Student: The target is a DNA-binding MarR family transcriptional regulator from Micrococcaceae: MSDLKLSVDSWESFFRAQVRVLQRLQRDPVFKKISIREYDVLYTLSNCPSGWVRLNELNRNVLLTQPSMSRLVERLEARGLIQRRAAEEDRRGVEIGLTQAGRELQKTIGREHAQDIHCLFSSSLSEQEMRELIRLSNKLEATANGTD

The starting antibody Fv, numbered sequentially along each chain, is: VH: DVQLQESGPSLVKPSQTLSLTCSVTGDSDDINIWSWIRKFPGNRLEYMGYVALYGRAHYNPSLKSRISITRDTSKNQYYLDLNSVTTEDTATYYCANGPAEYWGQGTLVTVSA VL: DIVLTQSPATLSVTPGNSVSLSCRASQSVSTDLHWYQQKSHESPRLLIKYASELASGIPSRFSGSGSGTDFTLSINSVETEDFGMYFCQQIRTRNITFGGGTKLEIK

Backbone model:
């Protein structure tokens, strides 16, 4: 049955795996100081070439959907992990970047988090299977975005 | 301060894989992006791609699926693999830290039969 | 891709005179533009960050200006060690690009 049933089964298997893996990872002790959703913000900022992201674009660049990006950013700023700068084009254009403390925390959490991911994935999947997972996931993501 | 040193072969045959290593020494608290950049004969610079610390690599689309940038944080090294090289890949290859705040000294790689 | 067009391609100057080098982006890069110097047989050296911020250890005769699409690198009273290639680079997008370069040479 390469038709409707296979498509629905494929979706459900993919979604269940993502949900369960995320639930497992977010309970890791490394996320006691900041949540995995807060870490995703630090991680996203660390991946930007300029080091700065428009506040209104930050939610599009994170992996985990946020109910209130502004409130989360305020909390991270209050903890000294991120900082703001004025965007040059208008007064509502605020850009967000990591502080030195934020970069250090991202590195510290990132090291342990990456090891936890490696342990989980390598215990379940071969190298070939992980490469195929990346290929298939990229293919689905491209289709969902409409085109490249 | 941060020092970067490229290492690898200076001569590669067409159709082979070019593999380079960047060794990083020194302390840099502000570096989350590790890059490969090359300079062709004729002084044209090309940003090949980068990898973020504990993140995925991002590649120049012109290199398509020929390029792989990876790292080993335990050795403080990161790597470039460029598959299926041609003579047009002859260039000086630089590793760099950040979008390019610190540059290695560069290594000339010639692709020749 | 964001194309950076540098002009002139070659600029001849007598030491002691001042010069300006141009970089134009095909679309706005805000202030996410860097300038590099590369002398013969050396690695590129960062001169200017974010359009106008002087990099550490760079002499004050260098300055940068501009935002959006038009950017300028200025050198007051060019010295003999300033001759070489100059590149602009945009870091606004993940597809980072360089300009084609301006060669600064002795007149």
């Amino acid at each position: 049955m390469s038709d409707l049933k296979l498509s629905v089964d494929s979706w459900e298997s993919f979604f269940r795996a993502q949900v369960r893996v995320l639930q497992r990872l977010q309970r890791d002790p490394v996320f006691k100081k900041i949540s995995i959703r807060e870490y995703d913000v630090l991680y996203t900022l660390s991946n930007c070439p300029s080091g700065w992201v428009r506040l209104n674009e930050l939610n599009r660049n994170v992996l985990l959907t946020q109910p209130s990006m502004s409130r989360l950013v305020e909390r991270l700023e209050a903890r000294g992990l991120i900082q703001r700068r004025a965007a040059e084009e208008d007064r509502r254009g605020v850009e967000i970047g990591l502080t030195q403390a934020g970069r250090e925390l991202q590195k510290t959490i990132g090291r342990e988090h990456a090891q936890d991911i490696h342990c989980l994935f390598s215990s379940s999947l071969s190298e070939q299977e992980m490469r195929e997972l990346i290929r298939l996931s990229n293919k689905l993501e491209a289709t969902a975005n409409g085109t490249d | 301060d941060v020092q970067l040193q490229e290492s690898g072969p200076s001569l590669v045959k067409p159709s082979q894989t070019l593999s380079l290593t960047c060794s990083v020494t020194g302390d840099s608290d502000d570096i989350n992006i590790w890059s490969w950049i090359r300079k062709f004969p004729g002084n044209r610079l090309e940003y090949m791609g980068y990898v973020a610390l504990y993140g995925r690599a991002h590649y120049n689309p012109s290199l398509k699926s020929r390029i792989s940038i990876t790292r080993d944080t335990s050795k403080n090294q990161y790597y470039l693999d460029l598959n299926s090289v041609t003579t047009e890949d002859t260039a000086t290859y630089y590793c760099a830290n950040g979008p390019a705040e610190y540059w290695g000294q560069g290594t000339l790689v010639t692709v020749s039969a | 891709d964001i194309v950076l067009t540098q002009s002139p391609a070659t600029l001849s100057v007598t030491p002691g005179n001042s010069v300006s080098l141009s970089c134009r982006a095909s679309q706005s890069v805000s202030t996410d533009l860097h300038w590099y110097q590369q002398k013969s047989h050396e690695s590129p050296r960062l001169l200017i960050k974010y359009a106008s911020e002087l990099a550490s250890g760079i002499p004050s005769r260098f300055s940068g200006s501009g935002s959006g699409t038009d950017f300028t690198l200025s050198i007051n009273s060019v010295e003999t060690e300033d001759f070489g290639m100059y590149f602009c680079q945009q870091i606004r997008t993940r597809n980072i690009t360089f300009g084609g370069g301006t060669k600064l040479e002795i007149k």

Tutor: All structures and binding effects here are computed predictions, not experimental findings.

Student: Suppose we introduce VL T31I, where threonine only grazes the target's E88. What happens to binding?

Tutor: Predicted binding increases, making this candidate the reference. Isoleucine rests against target R85 and E88, probably using the hydrocarbon stems of those charged side chains. VL I91 also gains a backbone hydrogen bond with target S50. From here on, residues without VH or VL are the target's.

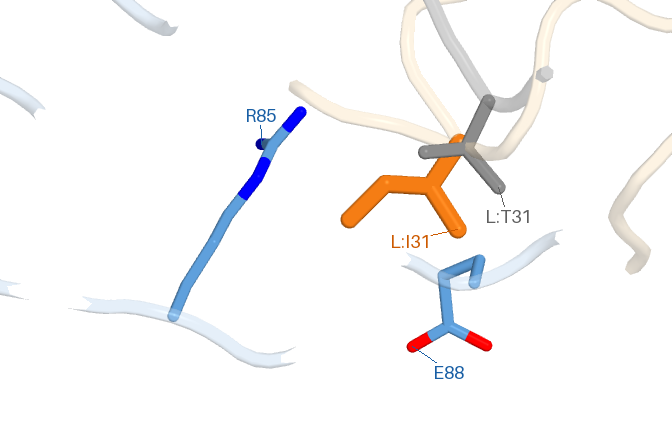
VL T31I beside target R85 and E88, with the old side chain gray, the new one orange and target residues blue. Dashes in these pictures mark polar contacts in a single prediction; the text counts only contacts that most of the models share.

Student: VH I31 brushes K107, and VH A52 lies against N47. Does VH I31S + VH A52V make the binder less effective?

Tutor: No, it is predicted to be more effective, and both mutations stay. Serine has no steady contact, while valine remains against N47. Its extra bulk may fit better there, but neither mutation is tested alone.

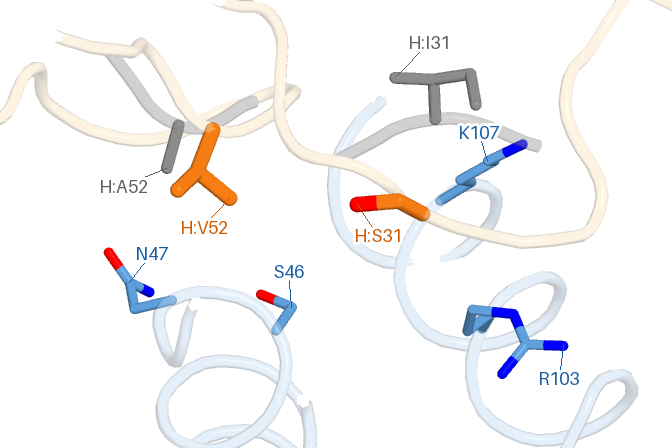
VH I31S + VH A52V with target S46, N47, R103 and K107.

Student: VH Y54 covers G110, R111 and A114, and VL I31 meets R85 and E88. VL Y50 and VL I91 hydrogen-bond to the S50 backbone and touch W52 and P49, respectively. Does VH Y54F + VL I31T + VL Y50Q + VL I91L undermine the reference?

Tutor: Yes, predicted binding suffers. Threonine and glutamine hydrogen-bond to R85, and phenylalanine's backbone to Y43, but packing against G110, R111, W52, R85 and E88 is lost at the mutated positions. The new bonds may not repay that loss.

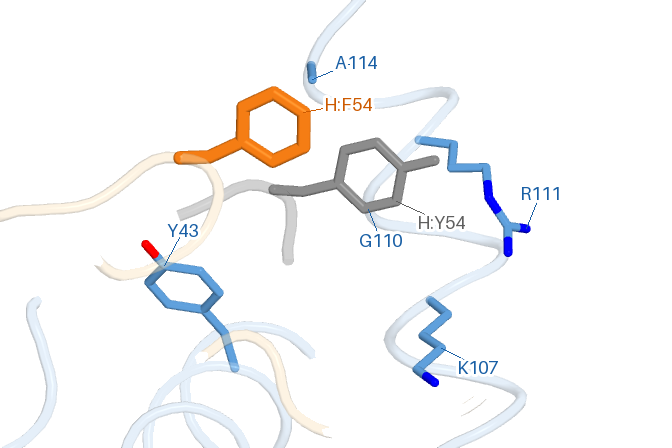
VH Y54F with target Y43, G110, R111 and A114.

Student: What is the expected outcome of VH S28G + VH D30S + VH Y50F + VH Y54W? In order, the old residues bond to K107 through the backbone, skim R103, contact N47 and P49, and cover G110, R111 and A114.

Tutor: Likely comparable, so the reference stands. Tryptophan keeps the helix patch and adds K107, and VH S30 takes over the backbone bond to K107. Phenylalanine loses the hydrogen bond to N47's backbone. Gains and losses may cancel.

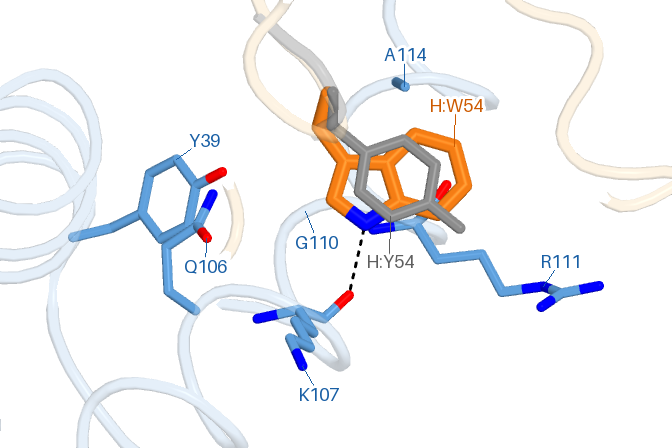
VH Y54W with target K107, G110, R111 and A114.

Student: VL R94 leans on P49. Would VL R94K give a stronger or weaker binder?

Tutor: Neither; it is modelled as comparable and is not kept. Lysine also reaches P49, suggesting either long side chain serves. A salt bridge from VL R92 to E89 disappears without evident cost.

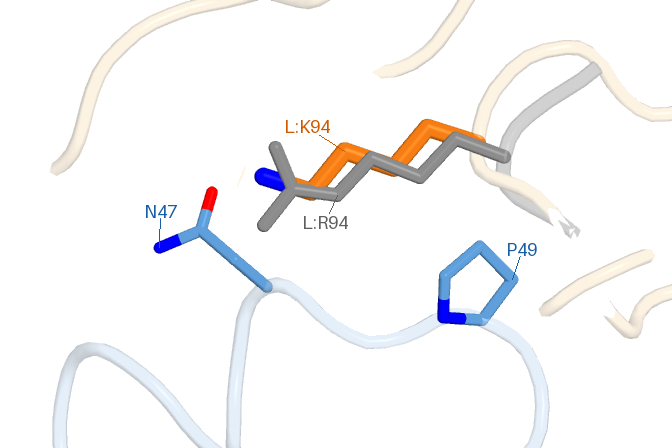
VL R94K near target N47 and P49.

Student: What happens with VH Y54K, replacing the ring over G110, R111 and A114?

Tutor: Predicted binding falls sharply. Lysine lies against Y43 instead, and neighbouring contacts rearrange. Glycine and alanine leave a shallow helix surface that probably suits a broad ring, while R111 may discourage another positive charge.

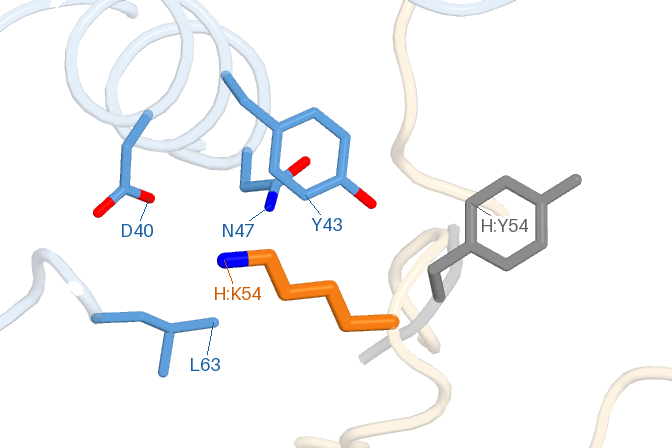
VH Y54K, with the old binder laid onto the new pose, near target D40, Y43, N47 and L63.

Student: VL D32 touches S50 and forms a salt bridge with R85. Does VL D32R render the binder less effective?

Tutor: Yes, far less effective in the prediction. Arginine pairs with E95 but brings positive charge near R85, and VL I31 loses its R85 contact. Trading attraction for repulsion there is the likely problem.

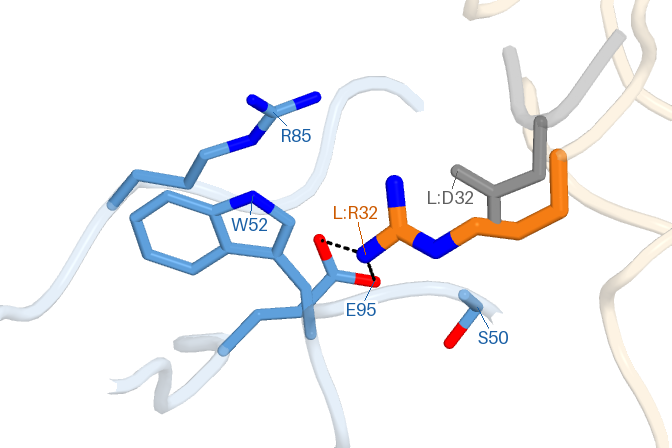
VL D32R among target S50, W52, R85 and E95.

Student: VL I31 rests on R85 and E88, while VL R92 sits near R85 and pairs with E89 and E95. Does VL I31E + VL R92D undermine that?

Tutor: Yes, predicted binding is badly undermined. Glutamate finds no steady partner, and aspartate exchanges both salt bridges for one with the target's own R92. Lost packing and added acids near E88, E89 and E95 could both contribute.

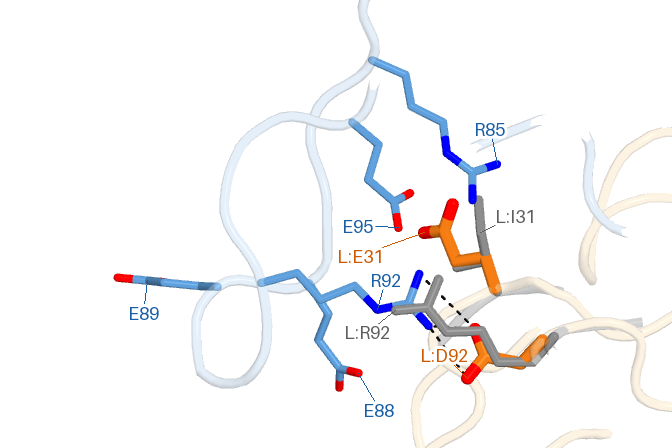
VL I31E + VL R92D with target R85, E88, E89, R92 and E95.

Student: What should I expect from VL D32Y, which removes the aspartate that touches S50 and pairs with R85?

Tutor: Binding is expected to be comparable, leaving the reference unchanged. Tyrosine lies against S50 and W52 and hydrogen-bonds to R85 and E95. These contacts seem to compensate, so a negative charge is apparently optional here.

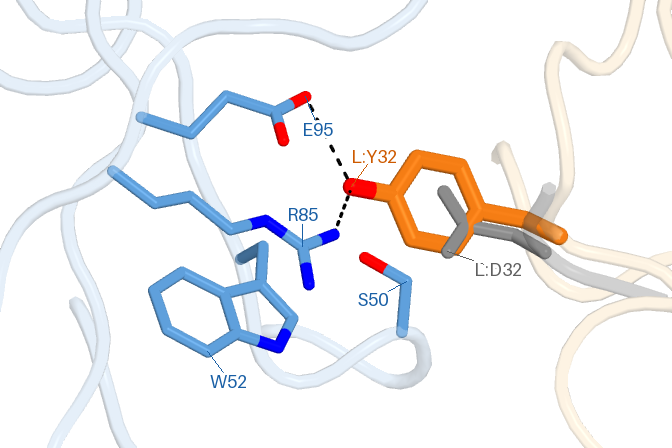
VL D32Y among target S50, W52, R85 and E95.

Student: VH D29 bonds to R103 through its backbone and sits near E104. VH L53 grazes Q106, and VL R94 and VL I96 touch P49. Is VH D29S + VH L53F + VL R94K + VL I96V stronger or weaker?

Tutor: Stronger, by prediction, and it becomes the reference. Serine keeps the R103 bond, adds one to Q100 and removes a negative charge beside E104. Phenylalanine lies along K107, its backbone bonding to Q106. Valine retains P49, which lysine now only skims. The VH changes look the likelier contributors, though none is isolated.

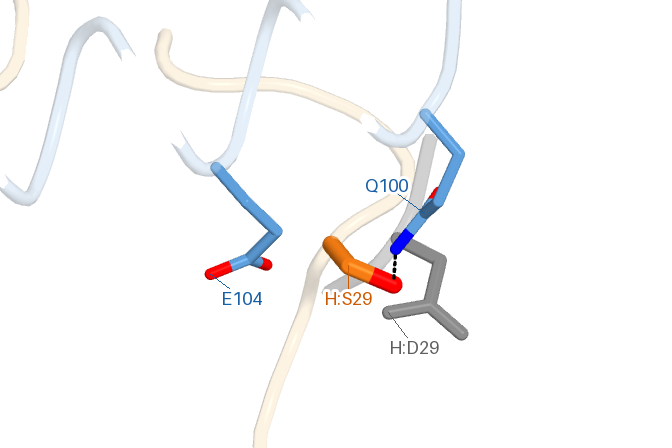
VH D29S with target Q100 and E104.

Student: VL E53 has no steady target contact. What happens if we introduce VL E53Q?

Tutor: Predicted binding stays put, as does the reference. Glutamine finds no partner either, so this position probably lies outside the interface.

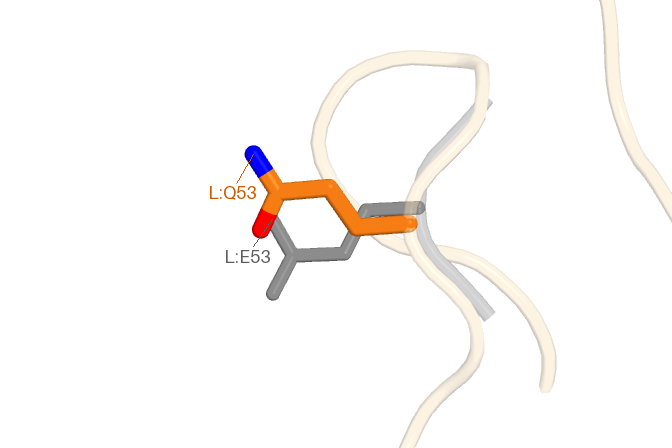
VL E53Q, with no target residue close enough to draw.

Student: VH V52 sits against S46 and N47. Does VH V52L make the binder less effective?

Tutor: No, it is computed to be about equally effective, and valine stays. Leucine additionally reaches Y43, but VH Y50 loses its contacts with P49 and the N47 backbone, perhaps offsetting the gain.

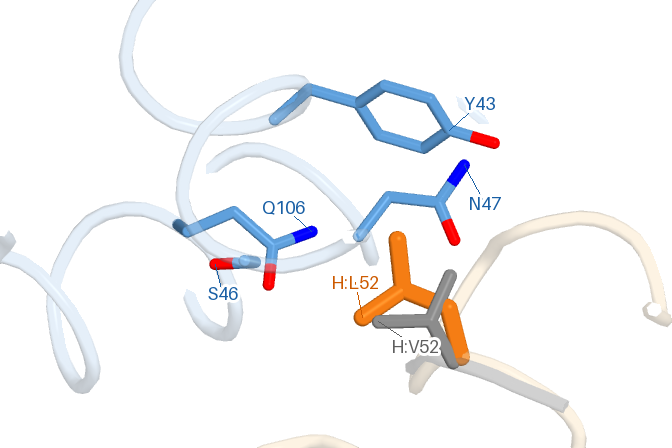
VH V52L with target Y43, S46, N47 and Q106.

Student: VH S29 hydrogen-bonds to Q100 and, through its backbone, R103. Does VH S29Y undermine the reference?

Tutor: No, it keeps pace in the prediction, without replacing it. Tyrosine only brushes R103, E104 and K107, which suggests that serine's hydrogen bonds are dispensable.

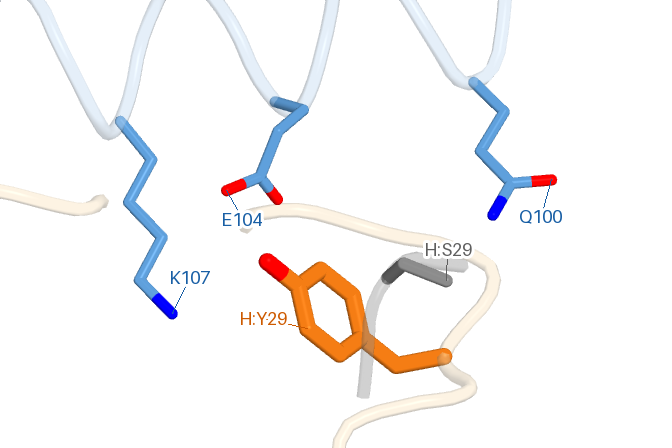
VH S29Y near target Q100, E104 and K107.

Student: What is expected of VH D30F + VH Y50F + VH P99I + VL Y50L? VH D30 skims R103, VH Y50 bonds to N47 and joins VH P99 against P49, and VL Y50 holds S50 and W52.

Tutor: Binding is expected to be severely impaired. All four replacements make only glancing contact. Losing the grip around P49 from both chains is a plausible cause. VH Y50F also appears in an earlier, comparable candidate, so it may not be to blame by itself.

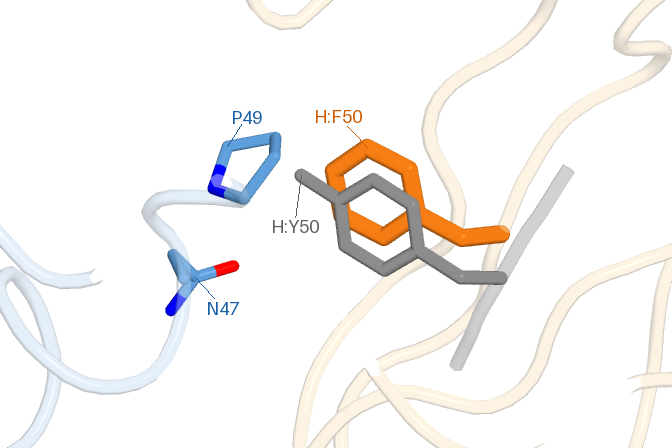
VH Y50F beside target N47 and P49.

Student: VL S28 hydrogen-bonds to E89. Would you call VL S28I stronger or weaker?

Tutor: Neither; predicted binding is similar, and serine stays. Isoleucine cannot make that bond and hardly reaches E89, so the bond probably contributes little.

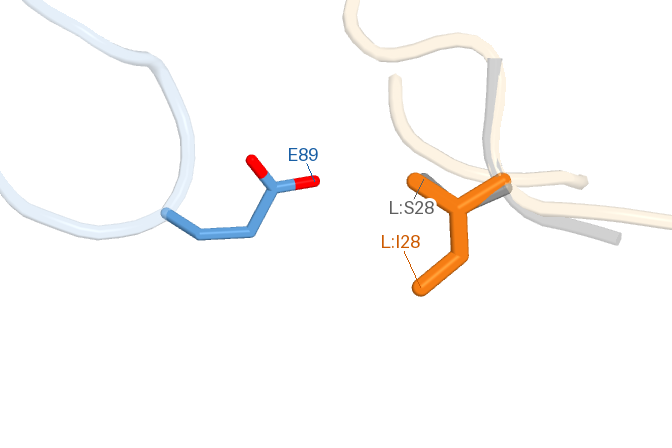
VL S28I beside target E89.

Student: VH P99 touches P49, VL S30 grazes E88 and E89, VL I31 meets R85 and E88, and VL Y50 holds S50 and W52. What happens with VH P99F + VL S30K + VL I31W + VL Y50W?

Tutor: Predicted binding drops steeply. Phenylalanine covers P49 and S50, and lysine pairs with E95 but approaches the positive R54. VL W31 trades R85 for A87, while VL W50 touches S50 without the hydrogen bond or the W52 contact. Those losses and the added bulk may share responsibility.

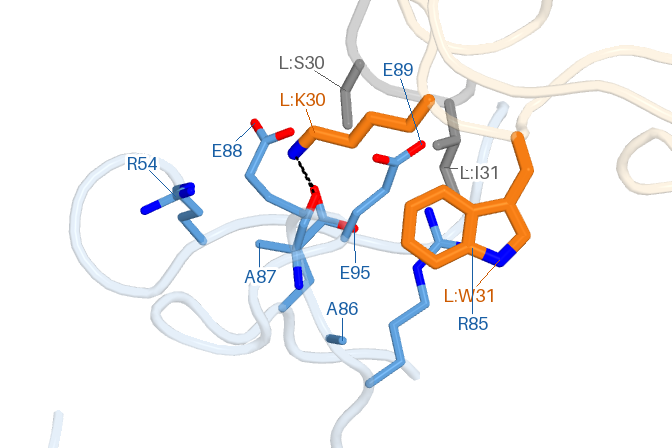
VL S30K + VL I31W with target R54, R85, A87, E88 and E95.

Student: Which candidate is best overall?

Tutor: The one carrying VH D29S + VH I31S + VH A52V + VH L53F + VL T31I + VL R94K + VL I96V. It is predicted to bind far better than the start, with a confidently modelled interface: VH: DVQLQESGPSLVKPSQTLSLTCSVTGDSSDSNIWSWIRKFPGNRLEYMGYVVFYGRAHYNPSLKSRISITRDTSKNQYYLDLNSVTTEDTATYYCANGPAEYWGQGTLVTVSA VL: DIVLTQSPATLSVTPGNSVSLSCRASQSVSIDLHWYQQKSHESPRLLIKYASELASGIPSRFSGSGSGTDFTLSINSVETEDFGMYFCQQIRTKNVTFGGGTKLEIK

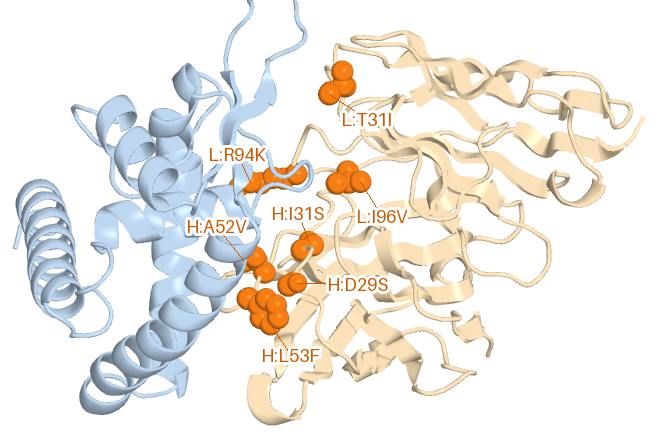
The final complex, with the target pale blue, the binder pale orange and side chains that differ from the start as orange spheres.

Student: So what does this target want from a binder?

Tutor: The predictions favor enclosing the P49 and S50 loop with VH I33, VH Y50, VH P99, VL I91 and VL V96, with a medium-sized nonpolar residue such as VH V52 against N47. They also favor VL Y50, which both bonds to the S50 backbone and touches W52. Every candidate replacing it fares worse, though always alongside other mutations.

Over G110, R111 and A114, they favor a large aromatic such as VH Y54, with tryptophan a possible substitute. Nearby, VH F53 against K107 and an uncharged residue such as VH S29 belong to a favorable combination.

Around R85, they favor nonpolar packing from VL I31, a hydrogen-bond acceptor from VL D32 or its tyrosine replacement, and a positive VL R92 facing E95. They argue against positive charge in place of VH Y54 or VL D32, acids replacing VL I31 and VL R92 together, and giving up several contacts around P49 at once.